Q: The target is an SMI1/KNR4 family protein from Actinospica.

Target sequence: MLDTFFVNAPEGARWPLDIDTLDQHLQERFPGMNGWIRNAPALGQDYLDFDIVLDGSRRTGSYYGGGPLILNDGDAEDWAPTIAWLLSLLPSGTPAVAMRESNPEAITPLPADPSPVQIQQILEQIAPE

Starting minibinder: MSKEKLKRIRQSFKFMKILYEIKKAKFLEAANNDPEELEKLMKHFKKRLKRLEKLLKKAEEEE

The predicted pose of the binder on its target:
């Protein structure tokens, strides 16, 4: 089942990761990455819009500075390695929560410094609505 | 409803609002000037956003 995943700091916190820094990291990790700095007036700040190649498929995402990271049209297996990688860019122990568009009421904490397998298992346990 | 659940609902609403605005901008381009297709794509996100808004209002009234 394809879904959109969100990863962010818990309410009241923000990550020390701005859109320009993530753009550079994405370019290094994903050959063929495209990125754009965009603004939507209703959102009130710039965001990074991007596409990357995952296992031969072009996938899209977005990032607001400090979060959330938004990862489109995949399953937990598709996105868990990318989520683990992004969290590794943050200081060790930085808290994170995850949400699926298909069940937004079930926003779920991630463990400290999680592995891709831990992330995949947690996301798969969030049942769609 | 606990204060922790209220915080989670607020955060979920913020995320869905952000997604809605990003999809709106992209779907205008992707719909290739087909307003009927744009409405279909946006209806899904509007429904989820409205549901979260109702849950948020209910949670705030109970607090």

All structures and binding effects discussed here are computed, and none is measured in a laboratory.

What happens when the binder's Arg48 changes to Lys and Arg51 to Met?

A: In the starting design, our first reference, Arg48 hydrogen-bonds to the backbone of target Glu101 and touches Ser102, while Arg51 forms salt bridges with target Glu105 and Glu129. Predicted binding is essentially unchanged, so the reference stays. Lys48 only grazes the target, and Met51 rests against its Pro104. The lost polar contacts may be worth little, or the new nonpolar one may compensate.

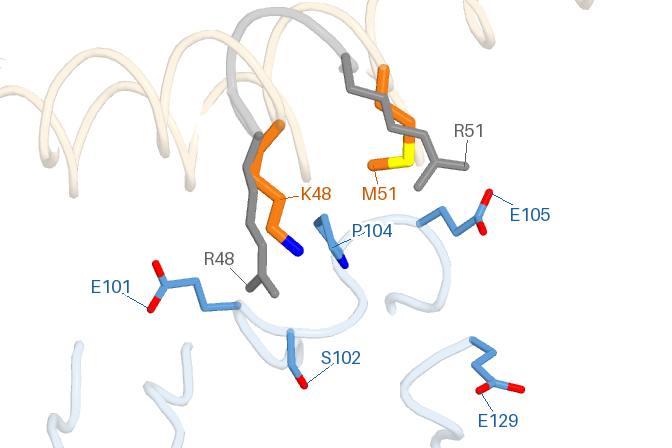
Arg48 to Lys and Arg51 to Met near Glu101, Pro104 and Glu105, with old side chains gray, new ones orange and target residues blue. Here and below, any dashes link polar atoms that lie close in one sampled model; the text counts only contacts that most of the models share.

Q: What about binder Phe45 to Tyr, with Arg48 to Lys?

A: Both original residues contact target Glu101. Predicted binding holds level, and neither change is kept. Tyr45 hydrogen-bonds to Glu101 and Lys48 retains the backbone bond, so these similar side chains seem to be adequate substitutes.

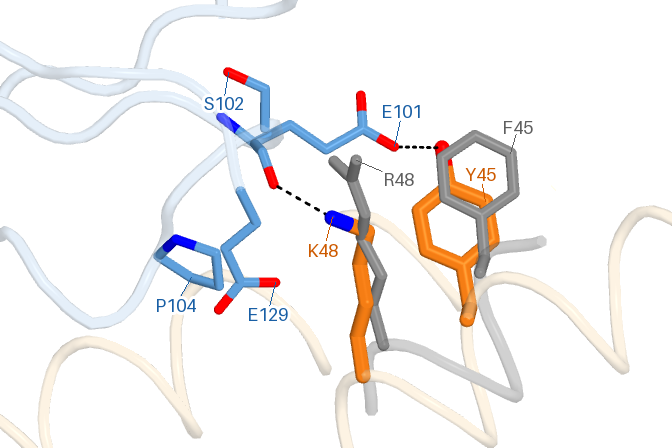
Phe45 to Tyr and Arg48 to Lys beside target Glu101 and Ser102.

Q: And binder Gln11 to His, with Phe45 to His?

A: Gln11 hydrogen-bonds to the backbone of target Ala9 and touches Glu11 and Ile107, while Phe45 lies against Glu101. This mutant is predicted to diminish binding. It has no reliable modelled position on the target, so contacts cannot explain the loss.

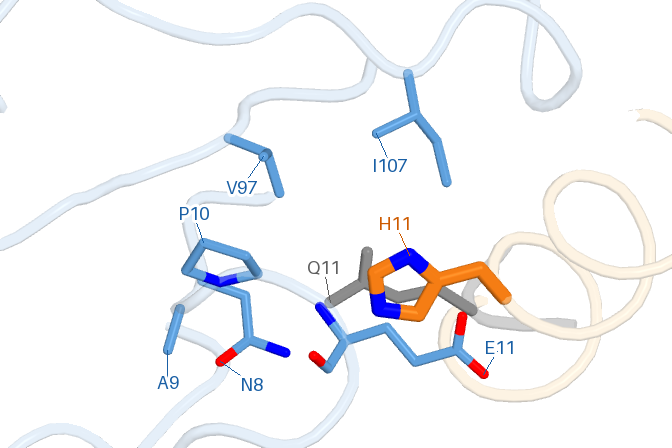
Gln11 to His among target Ala9, Glu11 and Ile107.

Q: How does the binder fare with Ile9 to Leu and Leu19 to Tyr?

A: Both sit in the first helix, where Ile9 has no consistent contact and Leu19 meets target Thr4, Phe6 and Glu101. Predicted binding is improved, making this the new reference. Leu9 reaches target Glu105, and Tyr19 adds Ile70 to the old contacts. The larger ring plausibly covers more of the target's strands, although either change could be responsible.

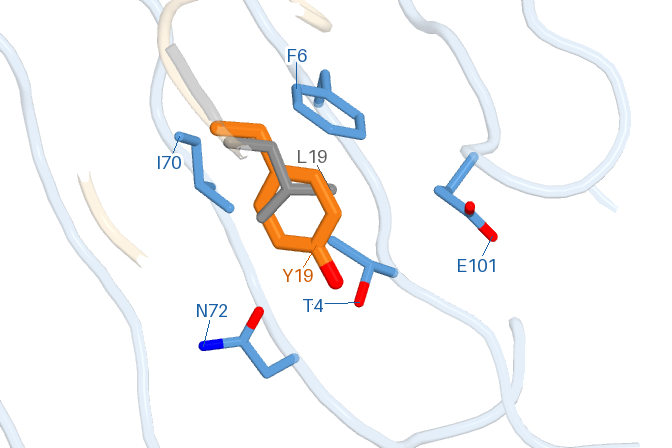
Leu19 to Tyr by target Thr4, Phe6, Ile70 and Glu101.

Q: What follows from binder Gln11 to Met and Ser12 to Tyr?

A: Gln11 bonds to the backbone of target Ala9, and Ser12 to that of Pro104. Predicted binding is greatly reduced, with no dependable placement of the binder. Tyrosine may be too bulky for a spot where serine approaches the target's backbone so closely.

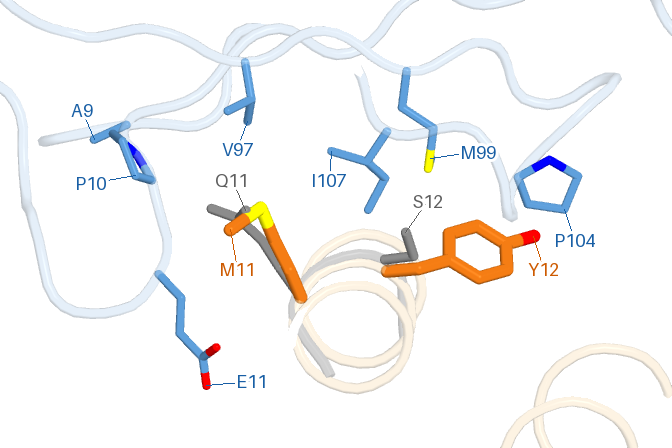
Gln11 to Met and Ser12 to Tyr near target Ala9 and Pro104.

Q: Suppose binder Tyr19 returns to Leu and Arg48 changes to Tyr?

A: Tyr19 covers target Thr4, Phe6, Ile70 and Glu101. Arg48 bonds to the Glu101 backbone and pairs with the charges of Glu101 and Glu129. The pair is predicted to diminish binding sharply. Leu19 holds only Phe6 and Glu101, and Tyr48 hardly reaches the target. Reduced coverage and the missing positive charge could both contribute.

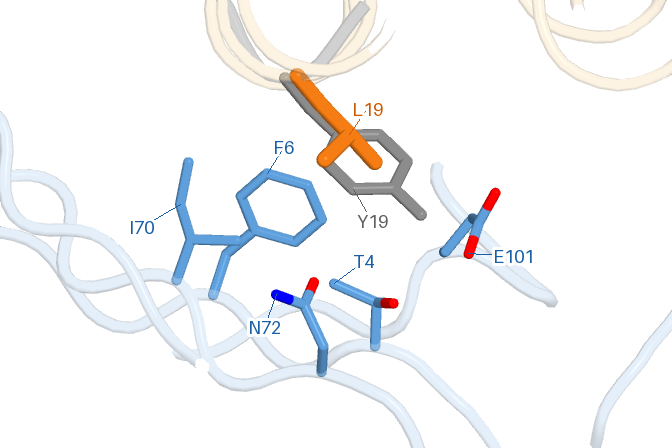
Tyr19 to Leu by target Thr4, Phe6 and Ile70.

Q: What about binder Gln11 to Val and Ser12 to Ala?

A: The originals bond to the target backbone at Ala9 and Pro104. Predicted binding is reduced. Val11 touches target Pro10, Glu11 and Ile107, and Ala12 touches Pro104 and Ile107. Neither side chain can hydrogen-bond, and the nonpolar contacts apparently fail to make up the difference.

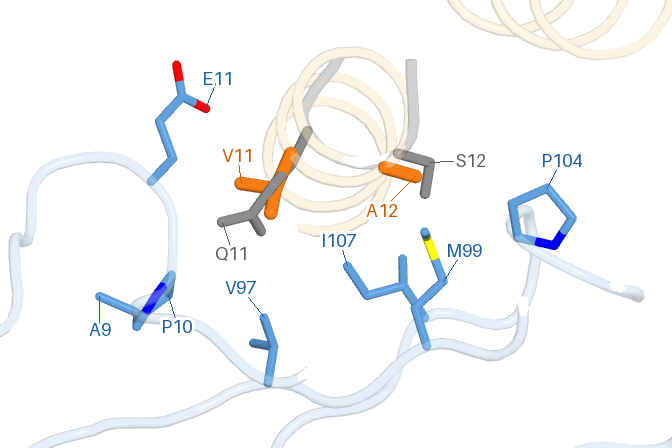
Gln11 to Val and Ser12 to Ala near target Ala9, Pro104 and Ile107.

Q: And binder Met16 to Tyr, with Tyr19 to Ile?

A: Met16 lies against target Phe6, Met99, Glu101 and Pro104, next to the patch Tyr19 covers. These changes are predicted to diminish binding. Tyr16 hydrogen-bonds to Glu101 but leaves Phe6 and Met99, while Ile19 keeps only Phe6. The new bond probably cannot repay the lost hydrophobic contact.

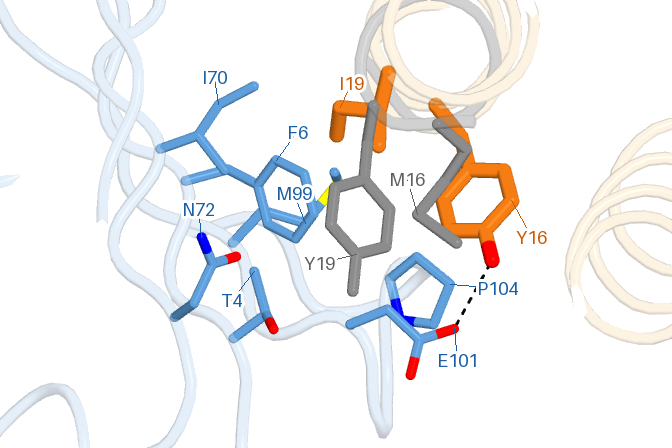
Met16 to Tyr and Tyr19 to Ile around target Phe6, Met99 and Glu101.

Q: What do binder Arg8 to Lys and Gln11 to Val do?

A: Both originals touch target Ile107, and Gln11 also bonds to Ala9. Predicted binding falls. Lys8 only brushes Ile107, Val11 lacks the bond, and binder Phe15 loses Ile107 too. A looser hold around that hydrophobic residue is a possible cause.

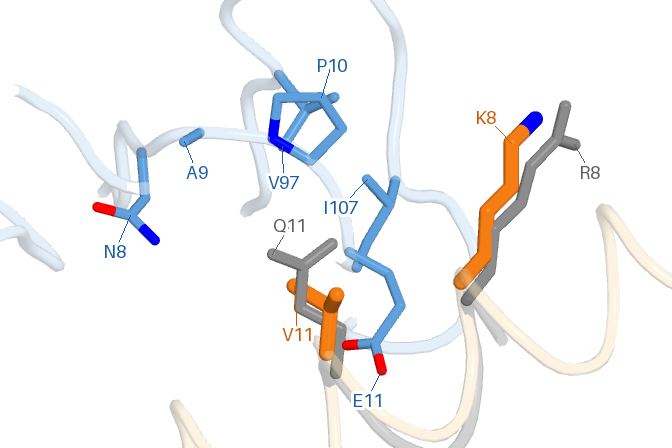
Arg8 to Lys and Gln11 to Val near target Ala9 and Ile107.

Q: How about binder Arg8 to Leu, with Tyr20 to His?

A: Arg8 rests on target Ile107, and Tyr20 just skims Glu101. Predicted binding is reduced. Leu8 spreads over target Val97, Ile107 and Pro109, but His20 makes no lasting contact, and binder Met16 loses Phe6 and Met99. That loss may outweigh leucine's good chemical match.

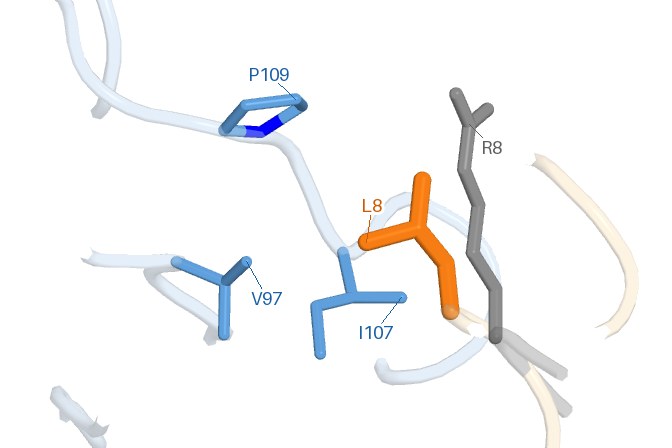
Arg8 to Leu against target Val97, Ile107 and Pro109.

Q: What if binder Phe15 and Lys26 each change to Arg?

A: Phe15 sits among target Phe6, Asn8, Pro68, Met99 and Ile107, while Lys26 forms a salt bridge with Asp49. The mutant is predicted to diminish binding. Arg26 preserves that bridge. Arg15 gains a bond to the Ala9 backbone as binder Gln11 loses its own, and it places a charge in largely nonpolar surroundings, which is probably costly.

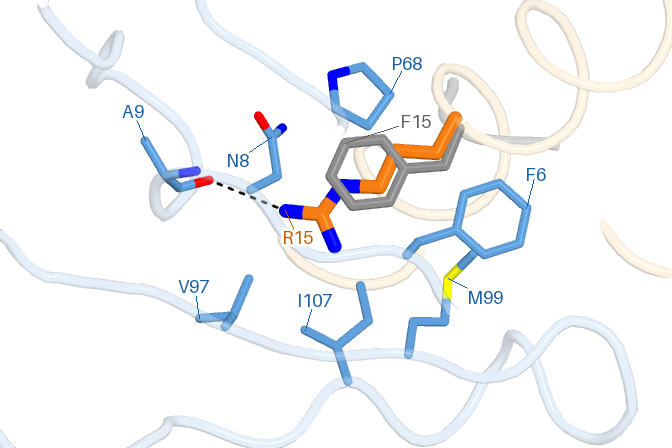
Phe15 to Arg among target Phe6, Ala9, Pro68 and Met99.

Q: Take binder Gln11 to Lys, Ser12 to Tyr and Ile22 to Leu. What happens?

A: Gln11 and Ser12 make their backbone bonds to the target, and Ile22 contacts target Tyr47 and Ser62. Predicted binding drops steeply, and the binder's position is uncertain. Both mutants carrying Tyr12 behave this way, which suggests crowding there, though both also alter position 11.

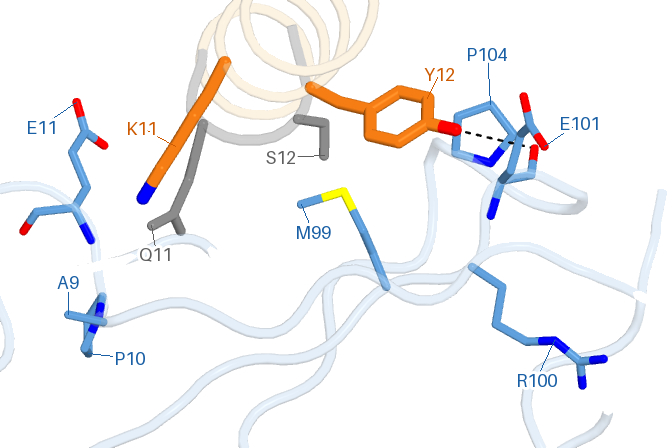
Gln11 to Lys and Ser12 to Tyr near target Ala9, Glu11 and Pro104.

Q: And binder Gln11 to Trp, with Glu21 to Gln?

A: Gln11 lies along the target's Ala9 to Glu11 loop and Ile107, while Glu21 touches target Ala42 and Leu43. Predicted binding is much reduced. Both replacements keep those contacts, but binder Ser12 loses its packing against Pro104 and Phe15 loses Pro68. The large indole may displace the helix, though the contacts hardly explain so big a drop.

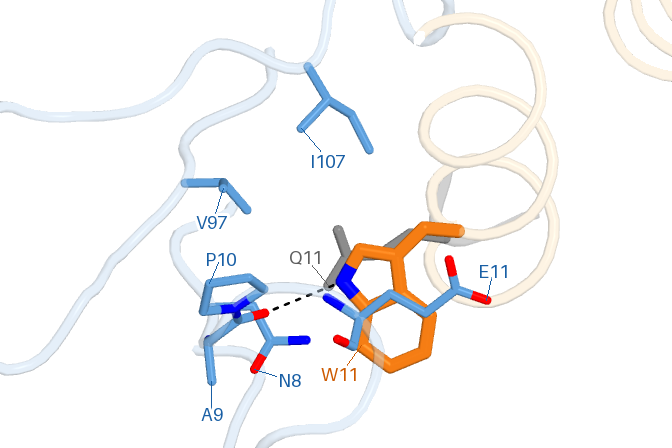
Gln11 to Trp beside target Ala9, Glu11 and Ile107.

Q: What about binder Phe15 to Met and Glu21 to Arg?

A: Phe15 occupies the site around target Phe6 and Met99, and Glu21 meets Ala42 and Leu43. The changes are predicted to diminish binding. Met15 keeps all the same neighbors and Arg21 bonds to the Ala42 backbone. Binder Ala25 loses target Ala40, but the contacts give no clear explanation.

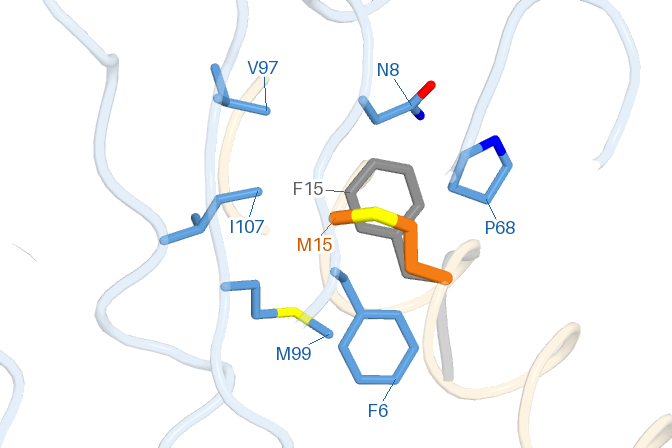
Phe15 to Met among target Phe6, Asn8, Pro68 and Met99.

Q: How do binder Ile18 to Glu and Tyr19 to Phe fare?

A: Ile18 nestles against target Leu43, Tyr64 and Pro68, and Tyr19 spans Thr4, Phe6, Ile70 and Glu101. Predicted binding is severely reduced, and no trustworthy complex emerges. Burying a carboxylate in Ile18's hydrophobic site is the likelier problem, but the missing tyrosine hydroxyl could matter too.

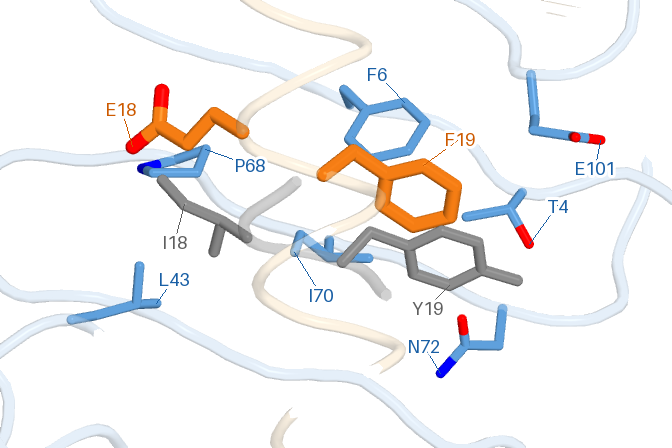
Ile18 to Glu and Tyr19 to Phe near target Phe6, Leu43 and Pro68.

Q: What comes of binder Gln11 to Val with Phe15 to Thr?

A: Gln11 bonds to target Ala9, and Phe15, a helical turn away, touches Phe6, Asn8, Pro68, Met99 and Ile107. This pair is predicted to boost binding and becomes the reference. Thr15 hydrogen-bonds to Asn8 while retaining Phe6, Pro68 and Met99, and Val11 contacts Asn8, Pro10, Glu11 and Ile107. Val11 also appears in two mutants with reduced predicted binding, so its value may depend on its partners. Two small side chains perhaps let the helix sit closer.

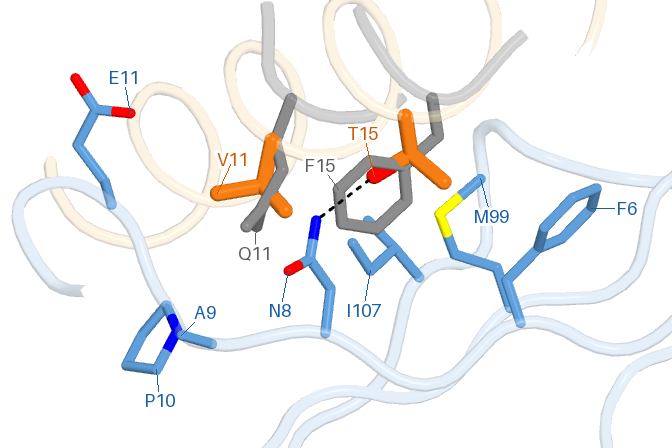
Gln11 to Val and Phe15 to Thr around target Phe6, Asn8 and Ile107.

Q: What about binder Lys17 to Arg and Glu21 to Val?

A: Lys17 has no regular partner, and Glu21 touches target Ala42 and Leu43. Predicted binding is reduced. Arg17 bonds to the Ala42 backbone and Val21 keeps both contacts, while binder Leu9 loses target Glu105. The cause is unclear, although valine is less favorable in a helix than glutamate.

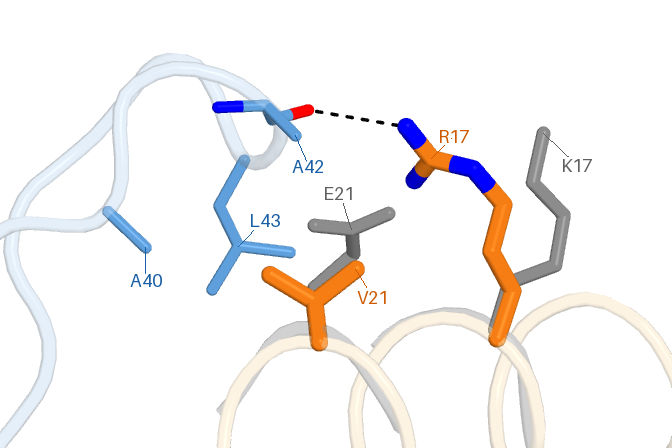
Lys17 to Arg and Glu21 to Val beside target Ala42 and Leu43.

Q: And binder Arg8 to Leu, Ala25 to Ile and Leu41 to Met?

A: Arg8 touches target Ile107 and Pro109, Ala25 touches Ala40, and Leu41 in the second helix makes no persistent contact. Predicted binding is improved, and all three changes enter the reference. Leu8 adds target Val97, Ile25 adds Tyr47, and Met41 stays off the interface. Extra hydrophobic contact at both ends of the binding surface is the likely reason, though no single change can be credited.

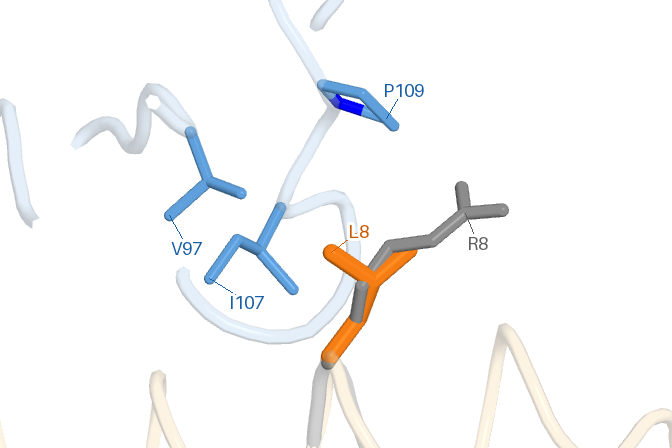
Arg8 to Leu beside target Val97, Ile107 and Pro109.

Q: What happens with binder Lys7 to Glu and Lys40 to Glu?

A: Lys7 lies against target Glu11, and Lys40 has no stable contact. Predicted binding is about the same, so the reference stands. Glu7 still touches Glu11 and Glu40 remains clear of the target, suggesting that charge matters little at these positions.

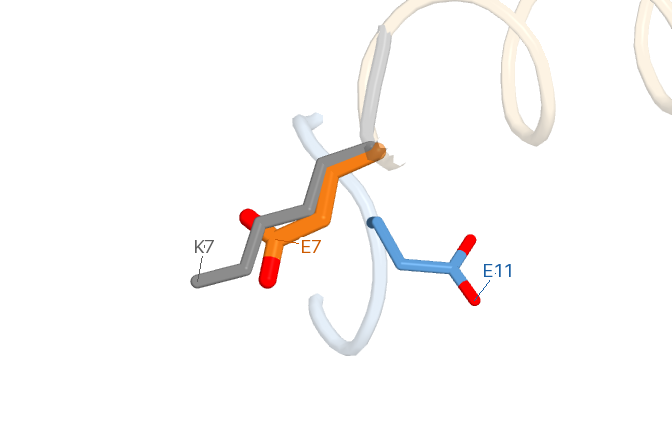
Lys7 to Glu next to target Glu11.

Q: Which design comes out best overall?

A: It carries Arg8 to Leu, Ile9 to Leu, Gln11 to Val, Phe15 to Thr, Leu19 to Tyr, Ala25 to Ile and Leu41 to Met. Its predicted binding is greatly improved over the start, and its interface is modelled with confidence.

Final sequence: MSKEKLKLLRVSFKTMKIYYEIKKIKFLEAANNDPEELEKMMKHFKKRLKRLEKLLKKAEEEE

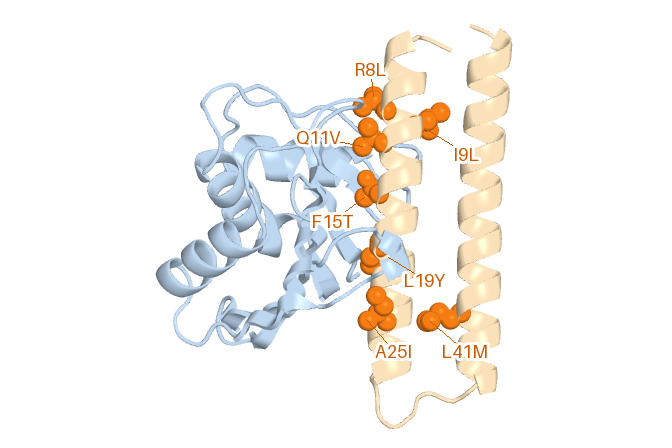
The final complex, with the target pale blue, the binder pale orange and side chains that differ from the start as orange spheres.

Q: What does this target want from a binder?

A: The predictions favor an interface carried mainly by the first helix, with the caveat that every mutant combines changes. Hydrophobic side chains suit binder position 8, against target Val97, Ile107 and Pro109; position 16, against Phe6 and Met99; position 18, against Leu43, Tyr64 and Pro68; and positions 22 and 25, against Tyr47. Position 19 favors tyrosine, which covers target Phe6 and Ile70 and hydrogen-bonds to Thr4 in the final model.

Small residues suit the close approach nearby: binder Val11 paired with Thr15, which bonds to target Asn8, and Ser12, which bonds to the Pro104 backbone. Around the edge, binder Lys14, Lys26 and Arg48 pair with target Glu11, Asp49 and Glu101, although lysine at 48 seems tolerated.

The predictions argue against bulky rings at binder positions 11 and 12, charges at 15 and 18, smaller aliphatic residues at 19, and giving up hydrophobic contact to gain a hydrogen bond.